# Refining a three-point grip on an SMc04008-like domain

The target was the SMc04008-like domain-containing protein, and the binder was an 83-residue minibinder.

Target sequence: MTLPTKDQQTELEAAAFRRLVSHLRNRPDVQNIDLMNLAGFCRNCLSNWYLDAAKETGLDLTKDESREIVYGMPYDEWKARNQSEASTAQQQAFEENRPKE

Starting binder sequence: GGEMTEEEKKENKRLLKEFRKALKAYDKKKSDENMERVKEVIKQLAENPNFSAKQIAWEMMPYLDHDTLNKLKKEAKELVAQR

Folding the sequences together gives this model.
């Protein structure tokens, strides 16, 4: 078995990220609070991590642009179309999943 | 610490409900007034020995953009360290 070269690894990670983001865009029924409850991060987290990386490399990317990269549209538009009020159960799970420290 | 009293549990629940409300309001309209309300509730949460900075950050993660989240996480961390 031959491990990917550094350049190949970068390309593979980018392709996987694009697939992850595309998959999330195809699941507008999944709320950010659902992702938090399941995995401890959400779409906003992905956009924030993307902007962290951009700033570390000196790219002049804005917070609105990083959100659009993840959501596939302006964030306020995505919220208007897809965001629903958290149910009692979703909110209870969010409180239960809070870090214990 | 010891176990929380029922009064403390009730106050903690009220603070977290107020925090969520403030965060949702700021996410909807990014005004100075809404930001000040978020900061006010962070201060109250940070003064409560039952909340860590990590727990305060957890509540903010679904709502806040990169720059706002990082600034408020730092503020929460500093306030918790001072108590």
């Amino acid at each position: 078995m031959t491990l990917p070269t550094k350049d190949q690894q970068t390309e593979l990670e980018a392709a996987a990220f694009r697939r992850l983001v595309s998959h999330l865009r195809n699941r507008p029924d999944v709320q950010n609070i659902d992702l938090m409850n399941l995995a401890g991060f959400c779409r906003n987290c992905l956009s924030n991590w993307y902007l962290d990386a951009a700033k570390e490399t000196g790219l002049d990317l804005t917070k609105d642009e990083s959100r659009e990269i993840v959501y596939g549209m302006p964030y306020d538009e995505w919220k208007a179309r897809n965001q629903s009020e958290a149910s009692t159960a979703q909110q209870q799970a969010f409180e239960e999943n809070r870090p214990k420290e | 610490g010891g176990e929380m009293t029922e009064e403390e549990k009730k106050e903690n629940k009220r603070l977290l409900k107020e925090f969520r409300k403030a965060l949702k309001a700021y996410d909807k309209k990014k005004s100075d007034e809404n930001m000040e309300r978020v900061k006010e509730v962070i201060k109250q949460l940070a003064e409560n020995p039952n909340f860590s900075a990590k727990q305060i950050a957890w509540e903010m993660m679904p709502y806040l953009d990169h720059d706002t989240l990082n600034k408020l996480k730092k503020e929460a961390k500093e306030l918790v360290a001072q108590r």

## The site and the starting contacts

Every structure and every outcome described here was computed, not measured.

The site combined a greasy patch around target M36, C45 and F94 with a charged rim and a C-terminal tail, R98 to E101. In the starting model, binder helix 3 lay at its centre. W58 packed on M36, G40, F94, N97, R98 and P99, M61 on M36 and C45, and P62 on F94, while E59 formed a salt bridge with R98. On helix 1, L16 packed on R98, R20 met Q91, K24 paired with E85, and D27 engaged Y75 and K79. Beyond helix 3, D65 paired with K63, and H66 and D67 faced N48, L51, D52 and K55.

## Helix 4 and the R98 contact

The first step was the swap H66->S, at the start of binder helix 4. It was predicted to impair binding, so the starting design remained the template. H66 had packed on target N48, L51 and K55, hydrogen-bonded to D52, and bonded to N48 through its backbone. The contacts of S66 could not be modelled reliably, but serine is much smaller and has no aromatic ring, which probably cost packing.

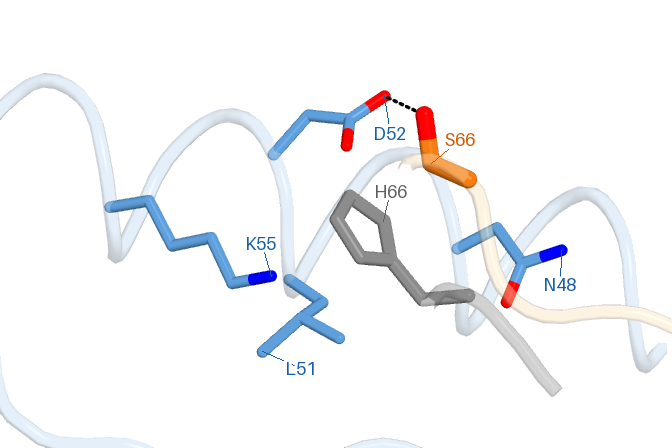
Close-up of H66->S, with the old side chain gray, the new one orange and target residues N48, L51, D52 and K55 blue. Throughout, dashed lines are the polar contacts of just the one model drawn; the description keeps to bonds found in a majority of the models.

The next step was E59->D, on the helix 3 face near the target's tail. Predicted affinity increased greatly, and D59 entered the template. The salt bridge with target R98 survived, and D59 also packed on F94, although it sat near the like-charged E95. The shorter acid may simply have fitted better here while keeping its charge. Elsewhere, P62 gained packing on M36, and D67 exchanged its salt bridge with K55 for packing on K63.

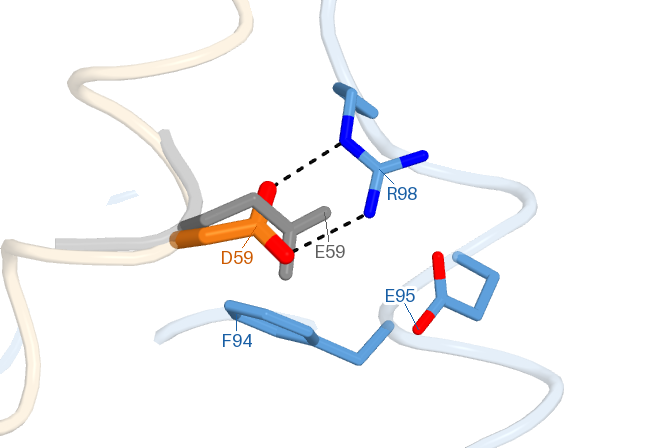
Close-up of E59->D beside target residues F94, E95 and R98.

## The loop entering helix 3

K54->P followed, at the start of helix 3. The modelled interaction was essentially unchanged, and the template kept K54. In this template K54 packed on target P99; P54 made only slight contact with P99 and E101. Binder S52 gained a side-chain hydrogen bond to the backbone of E101, which may have offset the loss, while D67 lost its packing on K63.

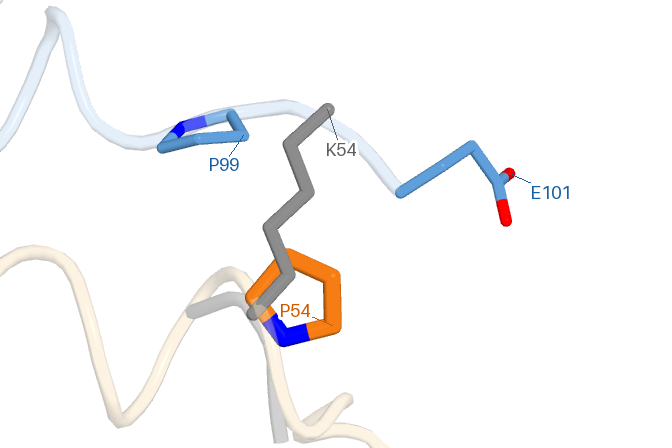
Close-up of K54->P beside target residues P99 and E101.

The following step paired S52->T, in the loop before helix 3, with K71->E on helix 4. The double variant was expected to be a stronger binder, and both swaps were carried forward. S52 had made no steady contact, whereas T52 packed on target E101, perhaps helped by threonine's extra methyl group. Position 71 touched nothing steadily before or after. The contacts therefore point towards T52, but the two swaps were never separated.

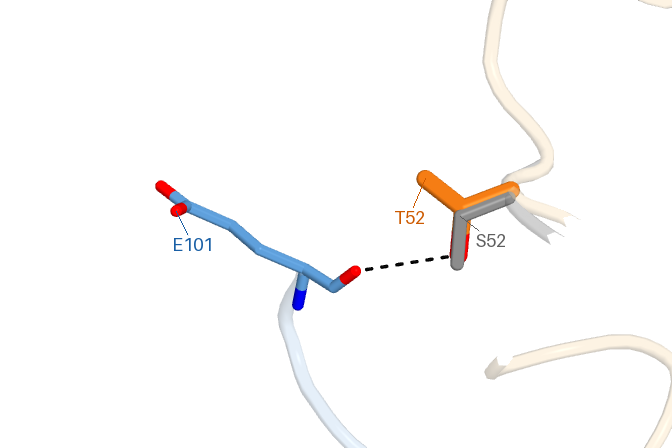
Close-up of S52->T beside target residue E101.

## Further along helix 4

Two helix 4 swaps came next, D67->E and L69->K. Together they were predicted to impair binding severely, and the template stood. E67 gained a salt bridge with target K55, where D67 had made only light contact with K55 and K63. L69 had grazed N48, and K69 held nothing steadily. Packing by D27 on Y75 and by P62 on M36 also disappeared. The new salt bridge evidently did not compensate, but the contacts do not show which swap did the harm.

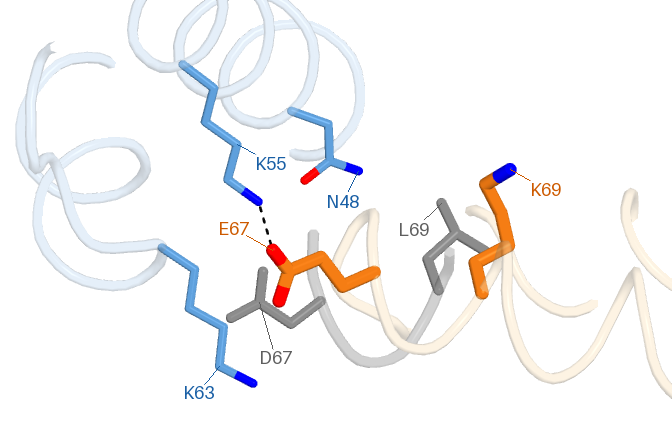
Close-up of D67->E and L69->K beside target residues N48, K55 and K63.

H66->S was then tried again, now in the improved template. It was once more expected to give a weaker binder, and H66 stayed. This time the contacts were legible: S66 kept its backbone bond to target N48, some packing there, and the hydrogen bond to D52, but lost the packing on L51 and K55. M61 and L64 gained backbone bonds to N44 and N48, without rescuing the prediction. The smaller side chain's lost packing is the likeliest reason.

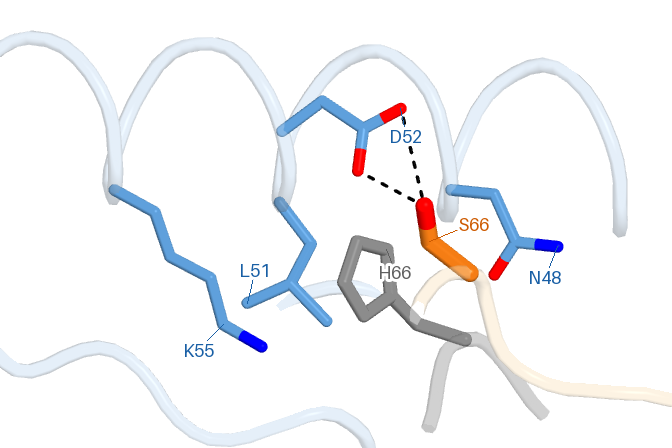
Close-up of H66->S in the later template, beside target residues N48, L51, D52 and K55.

## From helix 1 to the loop after helix 3

The next step combined L16->R and R20->K, both on helix 1. Predicted affinity fell sharply, and neither was kept. L16 had packed on target R98, while R20 packed on Q91 and formed a salt bridge with E95. No dependable contacts could be assigned to the replacements. R16 would put a positive charge close to R98, a plausible source of repulsion, but the effect of R20->K cannot be separated from it.

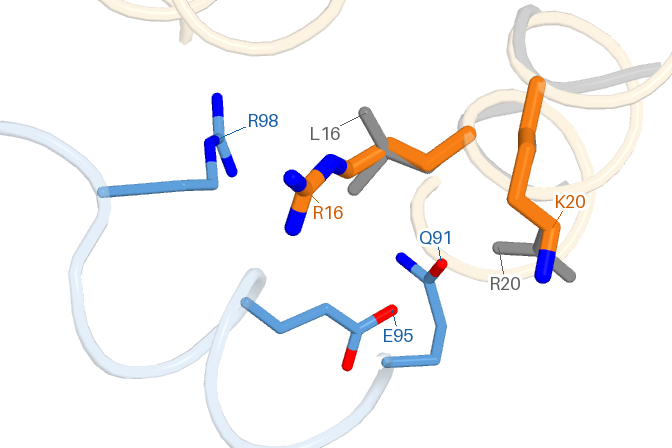
Close-up of L16->R and R20->K beside target residues Q91, E95 and R98.

D59->E and D65->Q were made together, the first on helix 3 and the second in the loop after it. The modelled interaction became much weaker, so both aspartates remained. D59 had paired with target R98 and packed on F94; D65 had paired with K63 and packed on it. Glutamine is uncharged and could not keep the salt bridge with K63, while E59 restored the starting residue. The variant's interface was too uncertain to apportion the loss.

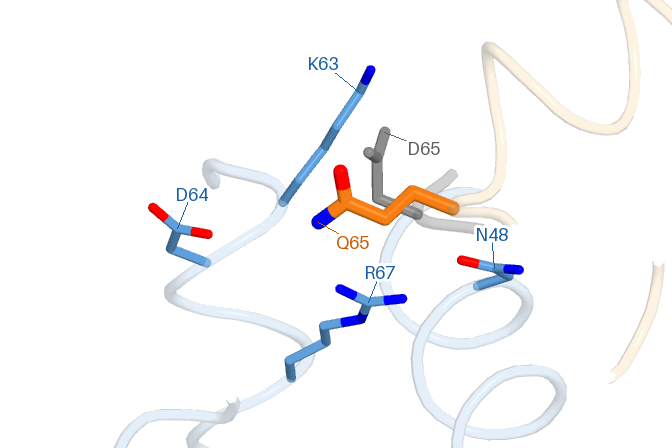
Close-up of D65->Q beside target residues N48, K63, D64 and R67.

## Helix 4 and the centre of helix 3

H66->N returned to the start of helix 4. A large drop in predicted affinity followed, and the template was retained. N66 only brushed target N48, W49 and D52, in place of the histidine's packing and hydrogen bonds. Asparagine is polar but lacks the aromatic ring, which may again explain the lost packing. On helix 1, D27 lost its contacts with Y75 and its backbone bond to K79, and instead paired with R67.

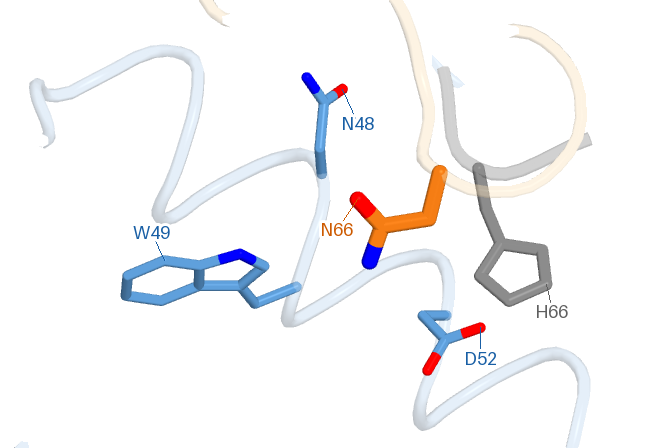
Close-up of H66->N beside target residues N48, W49 and D52, with the old binder laid onto the new pose.

K28->D on helix 1 and W58->D on helix 3 were tried together. The pair was expected to be a far weaker binder and was dropped. K28 had touched target K79 only lightly, but W58 packed on M36, G40, F94, N97, R98 and P99 and hydrogen-bonded to the backbone of F94. A small, charged aspartate cannot replace that broad aromatic surface, so W58->D probably did most of the damage. The variant gave no trustworthy contacts to confirm this.

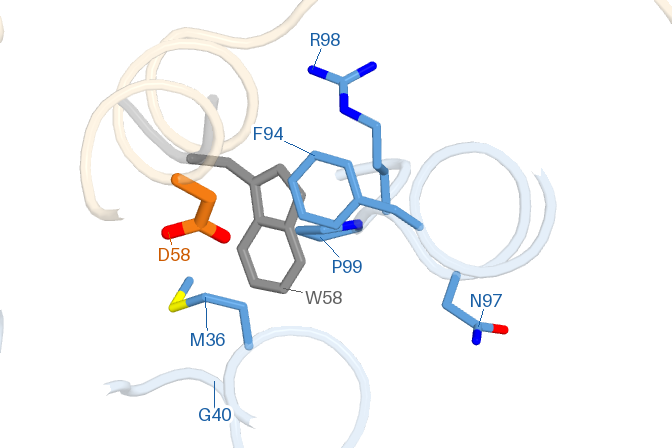
Close-up of W58->D beside target residues M36, G40, F94, N97, R98 and P99.

Another helix 3 pair followed, D59->E with M61->L. Binding was again predicted to be severely impaired, and the template was unaltered. E59 held its salt bridge with target R98 but lost the packing on F94, while L61 still packed on M36 and C45, as M61 had. L16 also lost R98, and P62 lost M36. The longer acid is the likelier culprit, since its contacts changed and those at position 61 did not, but the pair leaves this open.

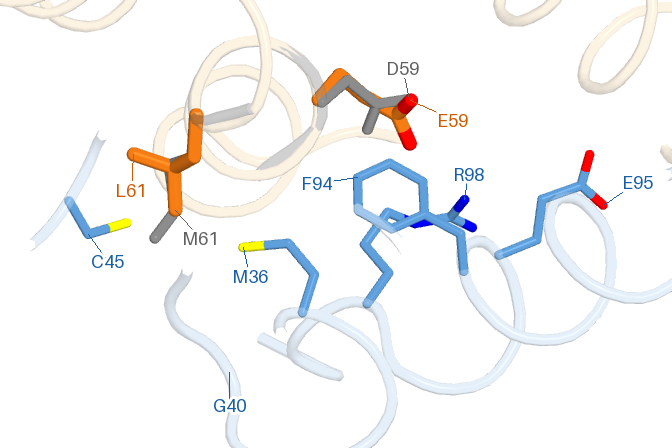
Close-up of M61->L and D59->E beside target residues M36, G40, C45, F94, E95 and R98.

## The two ends of helix 3

K54->I revisited the start of helix 3. Predicted affinity decreased greatly, and K54 was retained. The lysine had packed on target P99, but the contacts of I54 could not be settled. Loss of charge alone is a poor explanation, because the uncharged P54 had been tolerated in an earlier template. The contacts leave this result unexplained.

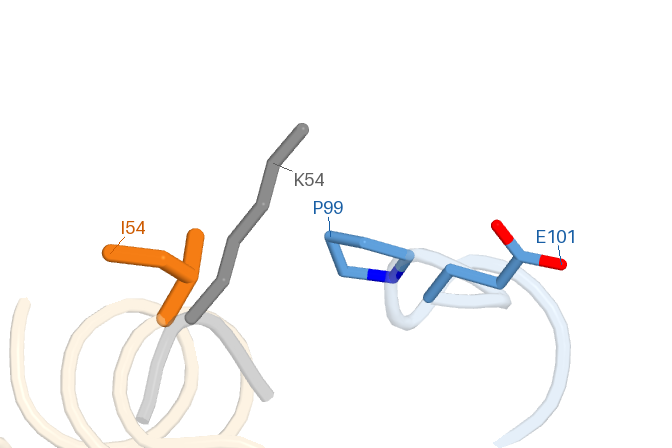
Close-up of K54->I beside target residues P99 and E101, with the variant laid onto the earlier design's pose.

L64->I lay in the loop after helix 3. Despite its small chemical change, it was expected to make a much weaker binder, and L64 stayed. L64 had lightly touched target N44, N48 and R67; I64 reached only N48. Neighbouring Y63 lost its backbone bond to R67, and H66 its packing on K55. Isoleucine is equally greasy but shaped differently, so shape may matter here more than polarity.

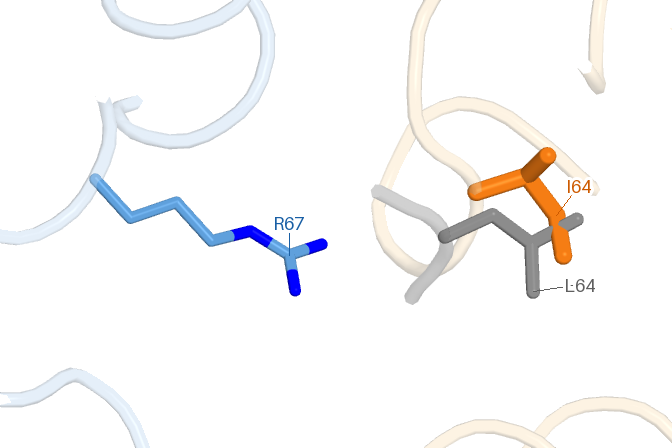
Close-up of L64->I beside target residue R67.

## H66, position 62 and D27

H66->K was the next step on helix 4. The modelled interaction became far weaker, and the histidine was kept. Lysine would exchange the ring that packed on target N48, L51 and K55 for a flexible, positively charged chain near K55, where repulsion is plausible. Its actual contacts remained unclear.

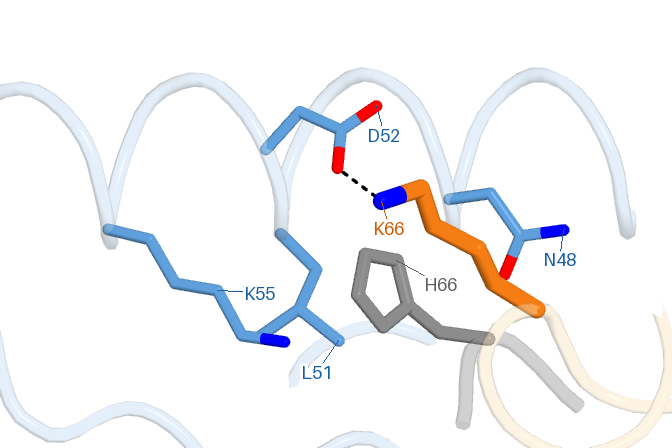
Close-up of H66->K beside target residues N48, L51, D52 and K55.

P62->M, near the end of helix 3, came next. It was predicted to improve binding, and M62 joined the template. P62 had packed on target M36 and F94; M62 kept both and added N32 and I33. The backbone bond to N44 passed from position 62 to M61, and Q55 gained one to R98. Methionine's longer greasy side chain probably covered more of the patch.

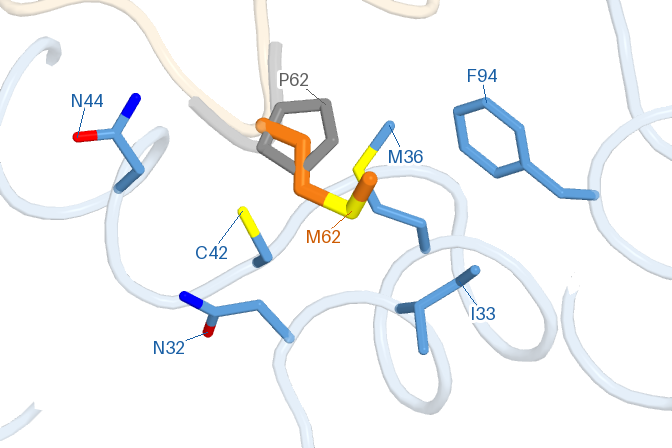
Close-up of P62->M beside target residues N32, I33, M36, C42, N44 and F94.

D27->E was then made on helix 1. Predicted affinity decreased, and D27 remained. E27 preserved the hydrogen bond to target Y75 and the salt bridge with K79, but lost the packing on Y75 and the backbone bond to K79. M62 also lost its packing on N32. With the charge unchanged, the acid's extra length is the likely problem.

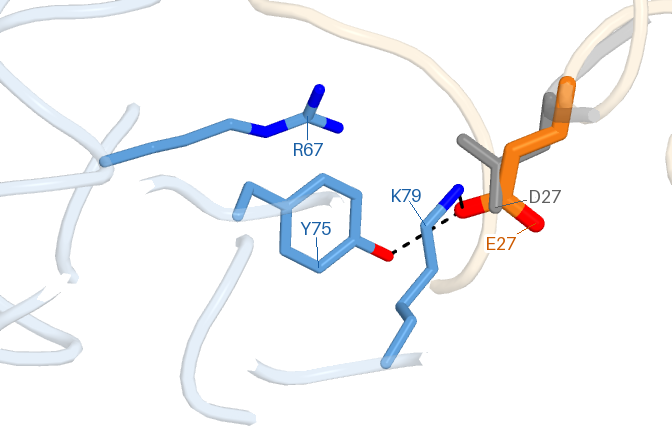
Close-up of D27->E beside target residues R67, Y75 and K79.

## The final design

The best design was therefore the template carrying E59->D, S52->T, K71->E and P62->M. It was predicted to bind far more strongly than the starting design.

Final binder sequence: GGEMTEEEKKENKRLLKEFRKALKAYDKKKSDENMERVKEVIKQLAENPNFTAKQIAWDMMMYLDHDTLNELKKEAKELVAQR

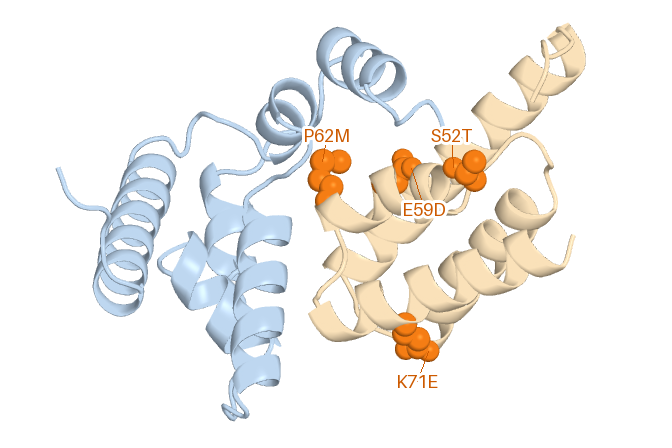
The whole final complex, with the target pale blue, the binder pale orange and the side chains that differ from the start shown as orange spheres.

## What this target wants from a binder

The predictions favored a greasy centre on helix 3. Position 62 suited a long, flexible hydrophobic side chain that reached target N32, I33, M36 and F94. W58 covered the largest area, and its replacement by aspartate coincided with a severe loss, though K28 changed too. M61 packed on M36 and C45; leucine kept those contacts, but was tested only alongside D59->E.

Around that centre, they favored acids of the right length. Aspartate surpassed glutamate at position 59, facing R98, and at position 27, facing Y75 and K79. Both later returns to E59 fared badly, albeit with partner swaps. D65 appeared useful against K63, with the same reservation.

H66 was the most consistently supported residue: serine, asparagine and lysine all fared worse, so an aromatic ring that can also hydrogen-bond seems to suit N48, L51, D52 and K55. L64 was preferred to isoleucine. At position 54, lysine and proline were comparable, whereas isoleucine was best avoided.

Other lessons are less certain. T52 probably helped at E101, but arrived with K71->E. L16 and R20 were changed only together, as were D67 and L69, so the predictions favor keeping each pair without showing which member matters more.